Mutations in a minibinder against a barstar domain-containing protein

The target was a barstar (barnase inhibitor) domain-containing protein from Eubacteriales.

Target sequence, possibly one domain of the protein: MKYFCTVNERKGTSYLEFYKGKWDNKTFWKSDSLLLDFDIYADFDLYKAFAAAIPGFDPHGVFEVNRSQWETVLDYASKMDTGAEMVLAEAVEWVEETLKQEGMFTILGI

Starting minibinder: SIEEAIEIVQEEIEGISAPEDVVSDKIYQLKFERNNSSDGEKRADLQDQIEALIDIWEELAGAKMELKAILKILQELLAQ

A model of the two together, with the target as the first chain:
Amino acid sequence: MKYFCTVNERKGTSYLEFYKGKWDNKTFWKSDSLLLDFDIYADFDLYKAFAAAIPGFDPHGVFEVNRSQWETVLDYASKMDTGAEMVLAEAVEWVEETLKQEGMFTILGI
Amino acid sequence: SIEEAIEIVQEEIEGISAPEDVVSDKIYQLKFERNNSSDGEKRADLQDQIEALIDIWEELAGAKMELKAILKILQELLAQ
Repeated sequence: MKYFCTVNERKGTSYLEFYKGKWDNKTFWKSDSLLLDFDIYADFDLYKAFAAAIPGFDPHGVFEVNRSQWETVLDYASKMDTGAEMVLAEAVEWVEETLKQEGMFTILGI
Repeated sequence: SIEEAIEIVQEEIEGISAPEDVVSDKIYQLKFERNNSSDGEKRADLQDQIEALIDIWEELAGAKMELKAILKILQELLAQ
């Protein structure tokens, strides 16, 4: 992956974490999480796509994301001219598997 | 020269990344402590500290983004 990385690949702490299922309110850097470098998030203006789909989205909060919200994120990103869709495409397989297994994922902010 | 300006901006970007990670690491430590406390006053105090550090982190991240925008302009000028 070019934009997302696994927890084993993590270098530092400035990441948004995609956590499988409902967050346990304790664990950070869970071994099966997917990580998005904040610089990538900012450079590709991903805030706009997340905020369009997730009420009150904030890169410092905790937000549960269901299938409908994820599809809205992708739809919004597909209409952006920043390349956001290419970034999010890397997460699609992980998210689809997570939605099948857990019904949702959680974005853990900084 | 444009090359010299690029080098300076790149060094400034690198110089921000280290303190940015120090601040974010502290934010995670405080979040863990908050989440493991049942004391309402302690939780409120930790939340205030987290919010203050988030403000600092955002200033660092914002400055880095501005420098990256400048770097992009300089690189485009060099390519002409």

All structures and binding effects described here were predicted by computer, and none was measured.

1. The mutation p.Lys42Glu, in helix 2 of the binder, ranked about the same as the starting design, which remained the reference, the best design so far and the basis for the next step. Neither lysine nor glutamate kept a steady contact with the target, which probably explains why reversing the charge was tolerated.

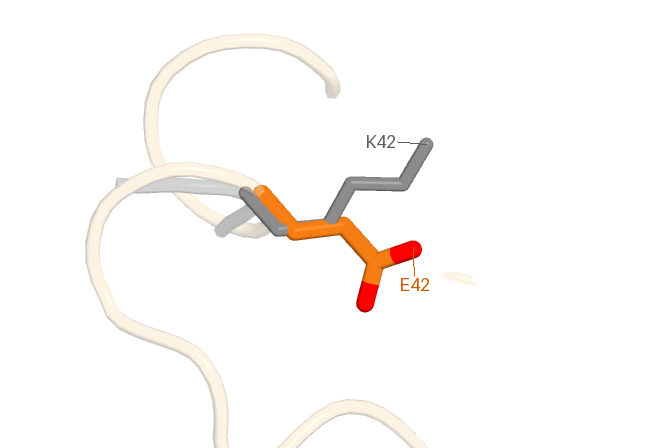
Binder mutation p.Lys42Glu, with the old side chain in gray and the new in orange; target residues, blue in close-ups, are too distant to appear here. Dashes in these pictures mark polar contacts in a single prediction; the discussion ignores those that don't recur across predictions.

2. The pair p.Ile27Phe in helix 1 and p.Glu58Val in helix 2 was strongly disfavored by the calculation. In the reference, binder Ile27 rested against target Ile110, and binder Glu58 formed a hydrogen bond with target His60. The variant could not be placed reliably on the target. A phenyl ring may have crowded the isoleucine's site, and a valine side chain cannot form hydrogen bonds, but the two effects could not be separated.

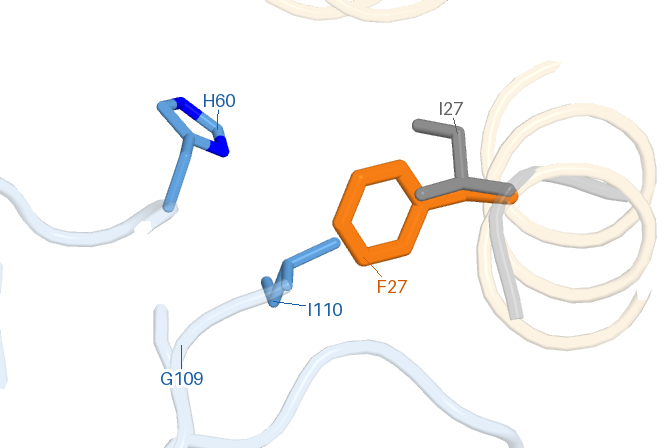
Binder mutation p.Ile27Phe, overlaid on the reference pose, with target His60, Gly109 and Ile110.

3. With p.Ile54Met in helix 2, the binder ranked worse than the reference. Both side chains lay against target His60, so the contacts alone did not explain the decline. One possibility is that the branched, relatively rigid isoleucine supported the imidazole ring better than a flexible methionine.

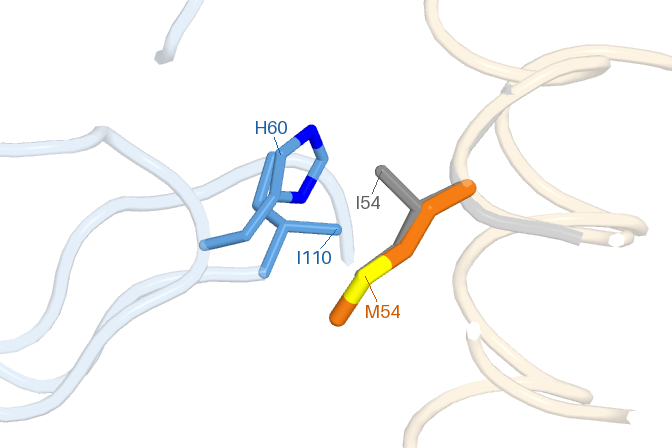
Binder mutation p.Ile54Met beside target His60 and Ile110.

4. Combining p.Ile54Glu and p.Glu66Lys, both in helix 2, gave a design far inferior by the score. Binder Ile54 had touched target His60, whereas binder Glu66 had no persistent partner on the target. No dependable arrangement of the new complex emerged. Burying a carboxylate in place of a hydrocarbon is a plausible cause, although the charge reversal at position 66 may have contributed.

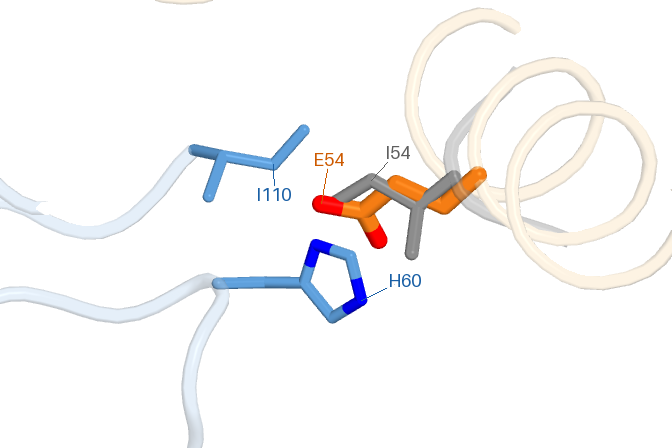
Binder mutation p.Ile54Glu with target His60 and Ile110.

5. The helix 1 mutation p.Lys31Arg ranked far worse than the reference. Binder Lys31 lay against target Phe28 and donated hydrogen bonds to the backbone of target His60 and Ile110. Arginine kept the same partners and the same charge, so no missing contact accounted for the result. Its broad, flat guanidinium group may have fitted these backbone carbonyls less well than the compact ammonium group of lysine.

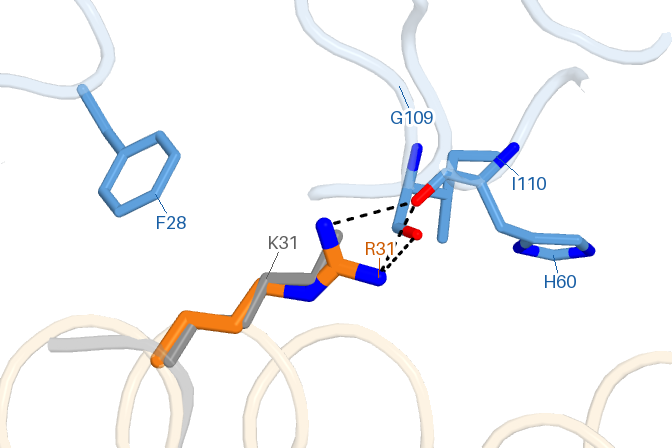
Binder mutation p.Lys31Arg among target Phe28, His60, Gly109 and Ile110.

6. Together, p.Tyr28Phe in helix 1 and p.Glu58Gln in helix 2 were heavily disfavored by the calculation. The binder's new phenylalanine still touched target Thr13, Phe28 and Trp29, but lacked the tyrosine's contact with target Ile110 and its hydrogen bond to the backbone of target Tyr15. Binder Gln58 kept the hydrogen bond to target His60 and also leaned against it. Elsewhere, binder Asp21 lost its hydrogen bonds to target Thr13 and Ser14, while the backbone of binder Ser24 gained a bond to that threonine. This suggests that helix 1 had shifted, though neither mutation could be blamed alone.

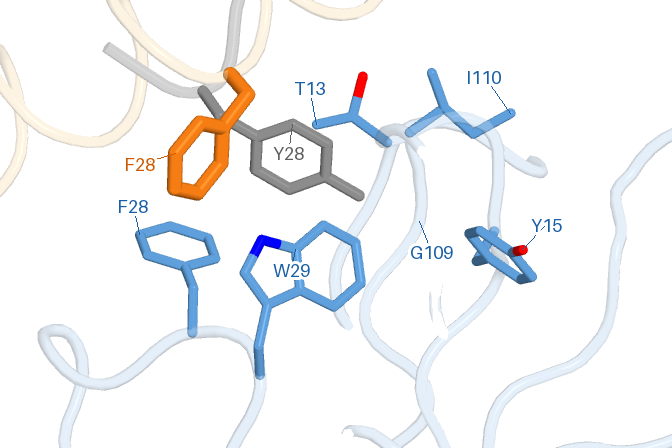
Binder mutation p.Tyr28Phe with target Thr13, Tyr15, Phe28, Trp29 and Ile110.

7. Introducing p.Ser24Asn into helix 1 made the design far inferior by the score. Binder Ser24 had touched target Thr13 and formed a hydrogen bond with it. Asparagine did the same and added bonds to the backbone of that threonine and to target Ser14, but the backbone of binder Asp21 lost its bond to target Thr13. The longer side chain may have gained its new partners at the expense of the neighboring helical turn.

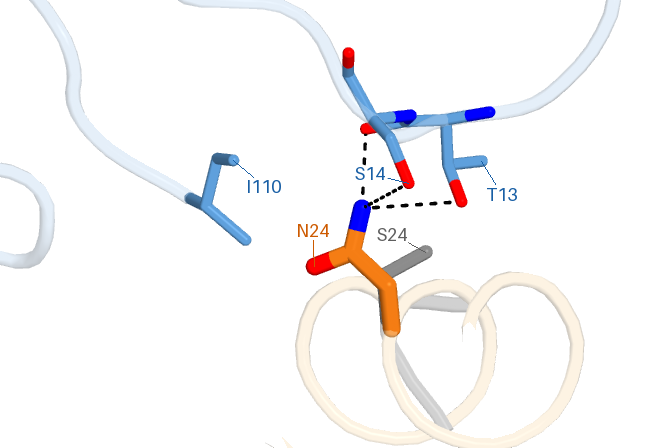
Binder mutation p.Ser24Asn near target Thr13, Ser14 and Ile110.

8. The mutations p.Gly15Ala in helix 1 and p.Arg43Lys in helix 2 together ranked better, and both were carried into the new reference. Neither position was in steady contact with the target before or after, so the interface offered no direct explanation. Alanine favors a helix more than glycine does and may have steadied helix 1, but its contribution was never isolated.

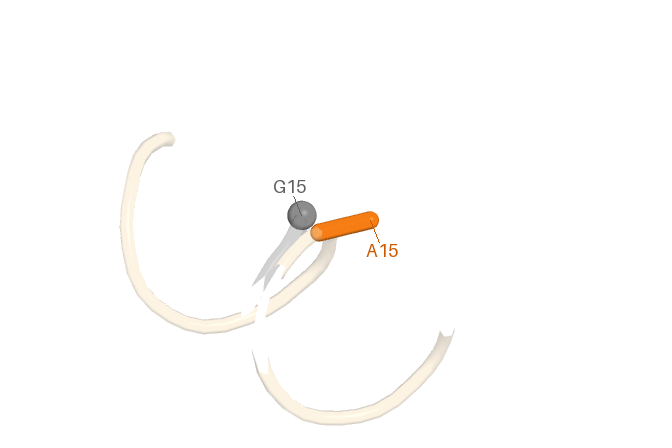
Binder mutation p.Gly15Ala, with no target residue near enough to be drawn.

9. A variant carrying p.Asp21Leu in helix 1 and p.Lys68Glu in helix 2 ranked far worse than the new reference. The backbone of binder Asp21 had formed a hydrogen bond with target Thr13, and binder Lys68 had made salt bridges to target Asp39 and Asp43. The variant's position on the target was uncertain. Glutamate would be expected to repel those aspartates, and leucine may have suited the polar target loop poorly; either could have contributed.

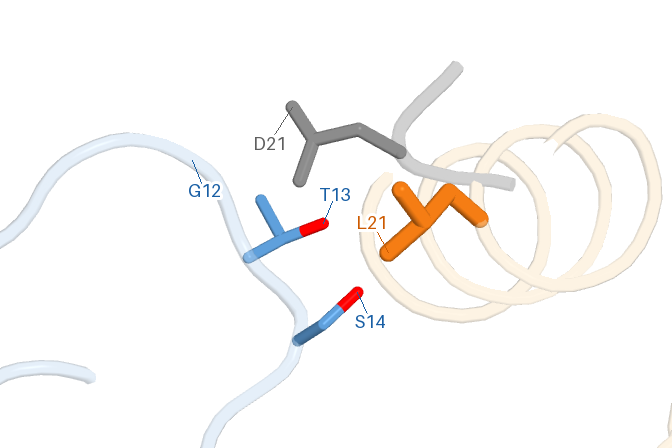
Binder mutation p.Asp21Leu beside target Gly12, Thr13 and Ser14.

10. When p.Ile27Val in helix 1 was paired with p.Glu58Arg in helix 2, the calculation strongly disfavored the result. In the reference, binder Ile27 met target Ile110, while binder Glu58 lay against target His60 and was hydrogen bonded to it. No trustworthy complex was obtained for the variant. Valine may have left a gap, and arginine replaced a hydrogen bond acceptor with a bulky donor. As in step 2, the two positions changed together, leaving their separate importance unresolved.

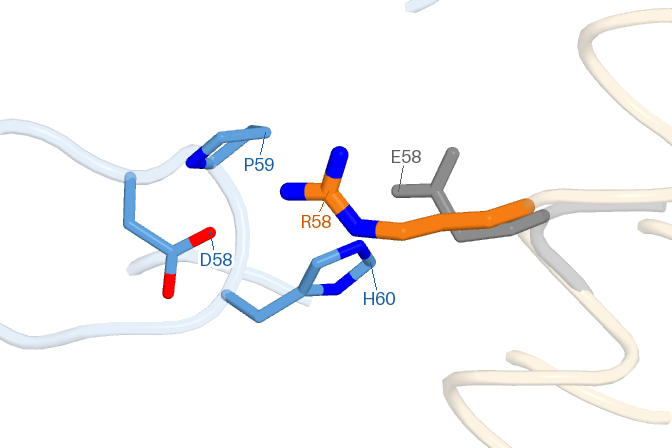
Binder mutation p.Glu58Arg, overlaid on the reference pose, with target Asp58, Pro59 and His60.

11. The mutation p.Asn36Phe in helix 1 was far inferior to the reference by the score. Binder Asn36 only grazed target Lys26, whereas phenylalanine settled against it. At the same time, binder Ile27 lost contact with target Ile110, and the backbone of binder Asp21 lost its hydrogen bond to target Thr13. Accommodating the ring at the edge of the interface may have displaced the rest of the helix.

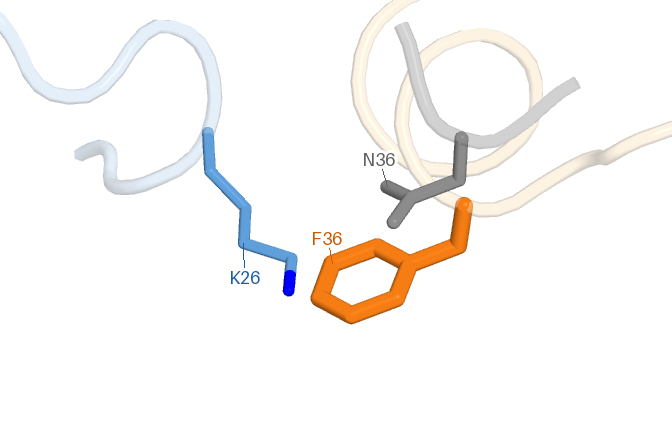
Binder mutation p.Asn36Phe next to target Lys26.

12. With p.Asn35Trp in helix 1 and p.Met65Lys in helix 2, the design ranked far worse. Binder Asn35 had touched target Asn25 and bonded to its backbone; tryptophan lay against target Lys26 instead. Binder Met65 had covered target Ala42, but lysine found no lasting partner. Binder Ser24 and Asp25 traded close packing on target Thr13 for hydrogen bonds, the backbone of binder Asp21 lost its bond to that residue, and binder Glu58 came near the like charge of target Asp58. These scattered changes could not be assigned to either mutation.

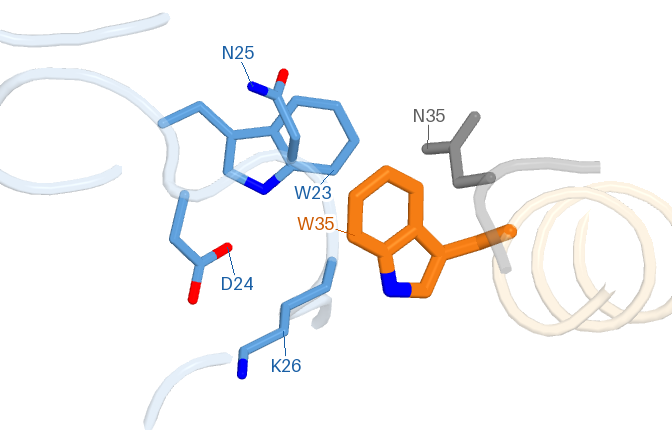
Binder mutation p.Asn35Trp with target Trp23, Asp24, Asn25 and Lys26.

13. In helix 2, p.Trp57Phe was favored by the calculation and became part of the reference. Phenylalanine preserved the tryptophan's contacts with target Phe38, His60 and Ile110, and binder Lys68 now also pressed against target Asp43. The smaller ring, still aromatic and hydrophobic, may have covered this largely nonpolar patch while letting helix 2 sit closer.

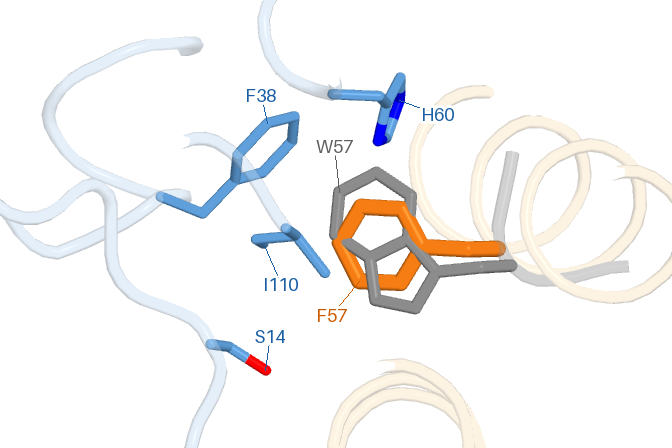
Binder mutation p.Trp57Phe among target Ser14, Phe38, His60 and Ile110.

14. At the same position, p.Phe57Asn proved far inferior by the score. Binder Phe57 had nestled among target Phe38, His60 and Ile110, whereas the asparagine variant had no well-defined placement. A short, polar amide probably could not supply the nonpolar surface that the ring had offered.

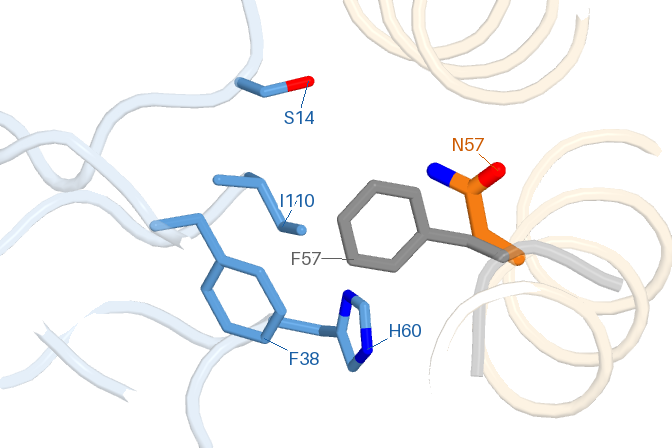
Binder mutation p.Phe57Asn with target Ser14, Phe38, His60 and Ile110.

15. The helix 1 mutation p.Asn35Tyr ranked roughly level with the reference and was not retained. Tyrosine gave up the asparagine's hydrogen bond to the backbone of target Asn25 and only brushed that residue and target Lys26. Binder Ser24 and Asp25 again exchanged packing on target Thr13 for hydrogen bonds, and binder Tyr28 lost its bond to the backbone of target Tyr15. Either the lost interactions mattered little, or the new ones compensated for them.

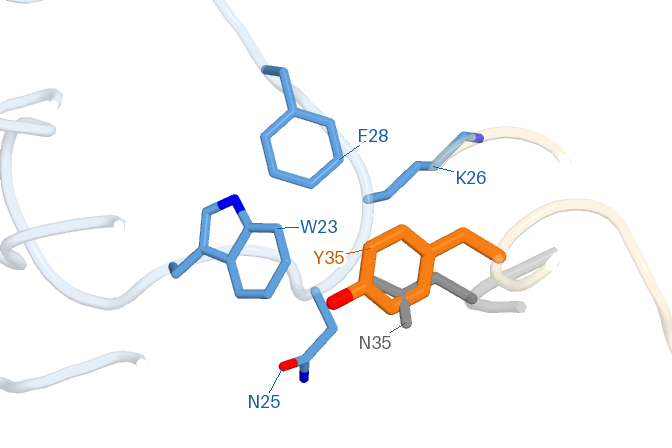
Binder mutation p.Asn35Tyr near target Trp23, Asn25, Lys26 and Phe28.

16. The charge reversal p.Lys31Glu in helix 1 was strongly disfavored by the calculation. In the reference, binder Lys31 rested on target Phe28 and donated hydrogen bonds to the backbone of target His60, Gly109 and Ile110. The variant yielded no reliable binding geometry, plausibly because a carboxylate cannot donate to backbone carbonyls. Taken with step 5, this suggested that the site required the shape of lysine as well as its charge.

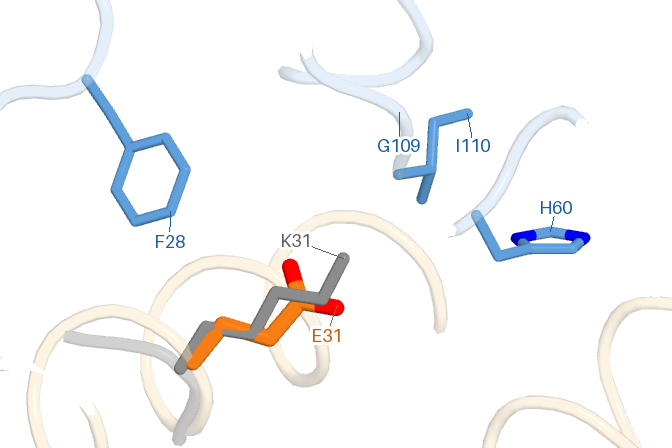
Binder mutation p.Lys31Glu, overlaid on the reference pose, with target Phe28, His60, Gly109 and Ile110.

17. On its own, p.Lys68Glu in helix 2 ranked far worse than the reference. Binder Lys68 had lain against target Asp43 in a salt bridge, and glutamate put a negative charge beside that aspartate. Binder Asp25 also lost its packing against target Thr13, and binder Lys31 its bond to the backbone of target Gly109. Exchanging attraction for repulsion was the likely cause, and may have contributed in step 9 too.

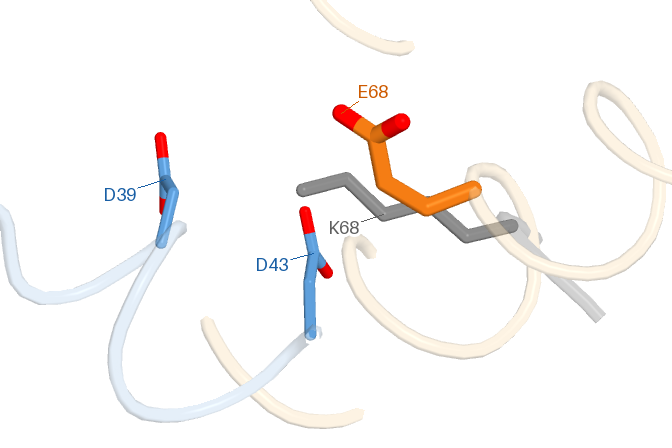
Binder mutation p.Lys68Glu beside target Asp39 and Asp43.

18. The design with p.Tyr28His in helix 1 was superior by the score and became the reference. Histidine kept the contacts with target Thr13, Phe28, Trp29 and Ile110, without the tyrosine's hydrogen bonds to the backbone of target Tyr15 and Gly109. Binder Asp21 and Ser24 gained hydrogen bonds to target Thr13, while bonds from binder Ser24 to target Ser14 and from binder Lys31 to the backbone of target Gly109 disappeared. The smaller ring may have seated helix 1 better against the threonine. The tyrosine hydroxyl thus appeared dispensable, and its loss alone was unlikely to explain step 6.

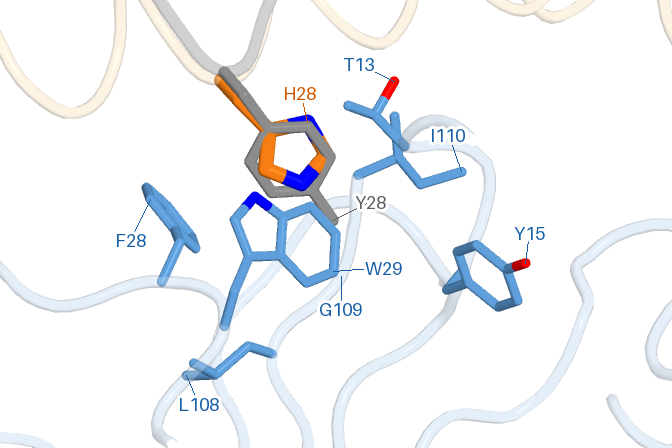
Binder mutation p.Tyr28His with target Thr13, Tyr15, Phe28, Trp29, Gly109 and Ile110.

19. The helix 2 pair p.Phe57His and p.Lys64Arg was heavily disfavored by the calculation. Binder His57 still touched target Phe38 and Ile110 but no longer reached target His60. Binder Arg64 kept the salt bridge to target Asp39 without the lysine's close packing. Binder Asp21 lost its hydrogen bonds to target Ser14, although binder Glu20 moved clear of the like charge on target Asp39. A more polar ring at position 57 may have been costly, consistent with step 14, but the arginine could have shared the responsibility.

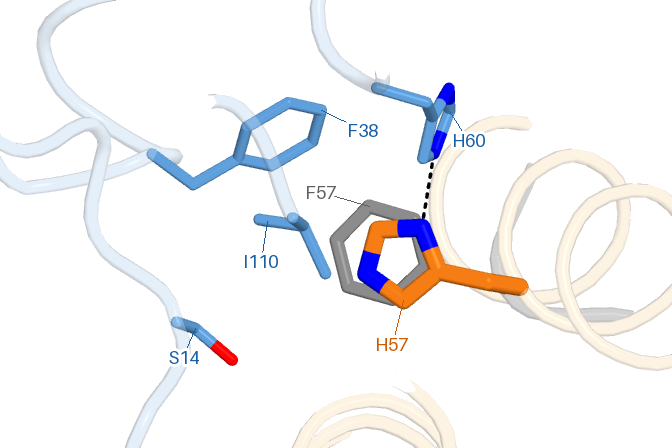
Binder mutation p.Phe57His among target Ser14, Phe38, His60 and Ile110.

The best design overall was the reference established in step 18, carrying p.Gly15Ala, p.Tyr28His, p.Arg43Lys and p.Trp57Phe. It ranked far better than the starting design, and its interface was predicted with confidence.

Final minibinder: SIEEAIEIVQEEIEAISAPEDVVSDKIHQLKFERNNSSDGEKKADLQDQIEALIDIFEELAGAKMELKAILKILQELLAQ

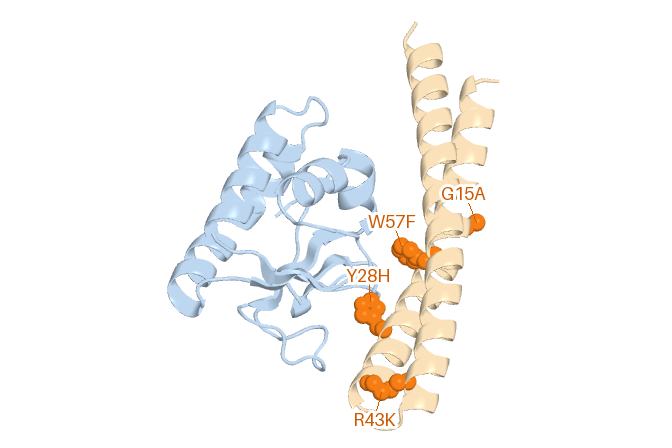
The whole final complex, with the target in pale blue, the binder in pale orange and the side chains that differ from the start as orange spheres.

On binder helix 1, the predictions favored histidine at position 28, against target Thr13, Phe28, Trp29 and Ile110, and specifically lysine at position 31, bonded to the target backbone. The small polar binder residues Asp21, Ser24 and Asp25 lined the target loop around Thr13. On helix 2, the predictions favored phenylalanine at position 57, against target Phe38, His60 and Ile110, isoleucine at position 54, and a positive lysine at position 68, facing target Asp43. The binder's hydrophobic Ile27 and Met65 and charged Glu58 and Lys64 also stayed in the interface, although they were tested only in paired mutations.

The predictions argued against arginine or glutamate at binder position 31, a small polar residue at 57, a negative charge at 68, and the added bulk of asparagine at 24 or phenylalanine at 36. New contacts did not by themselves improve the ranking. Both interface mutations that the calculation favored replaced an aromatic side chain with a smaller one that kept the same packing partners.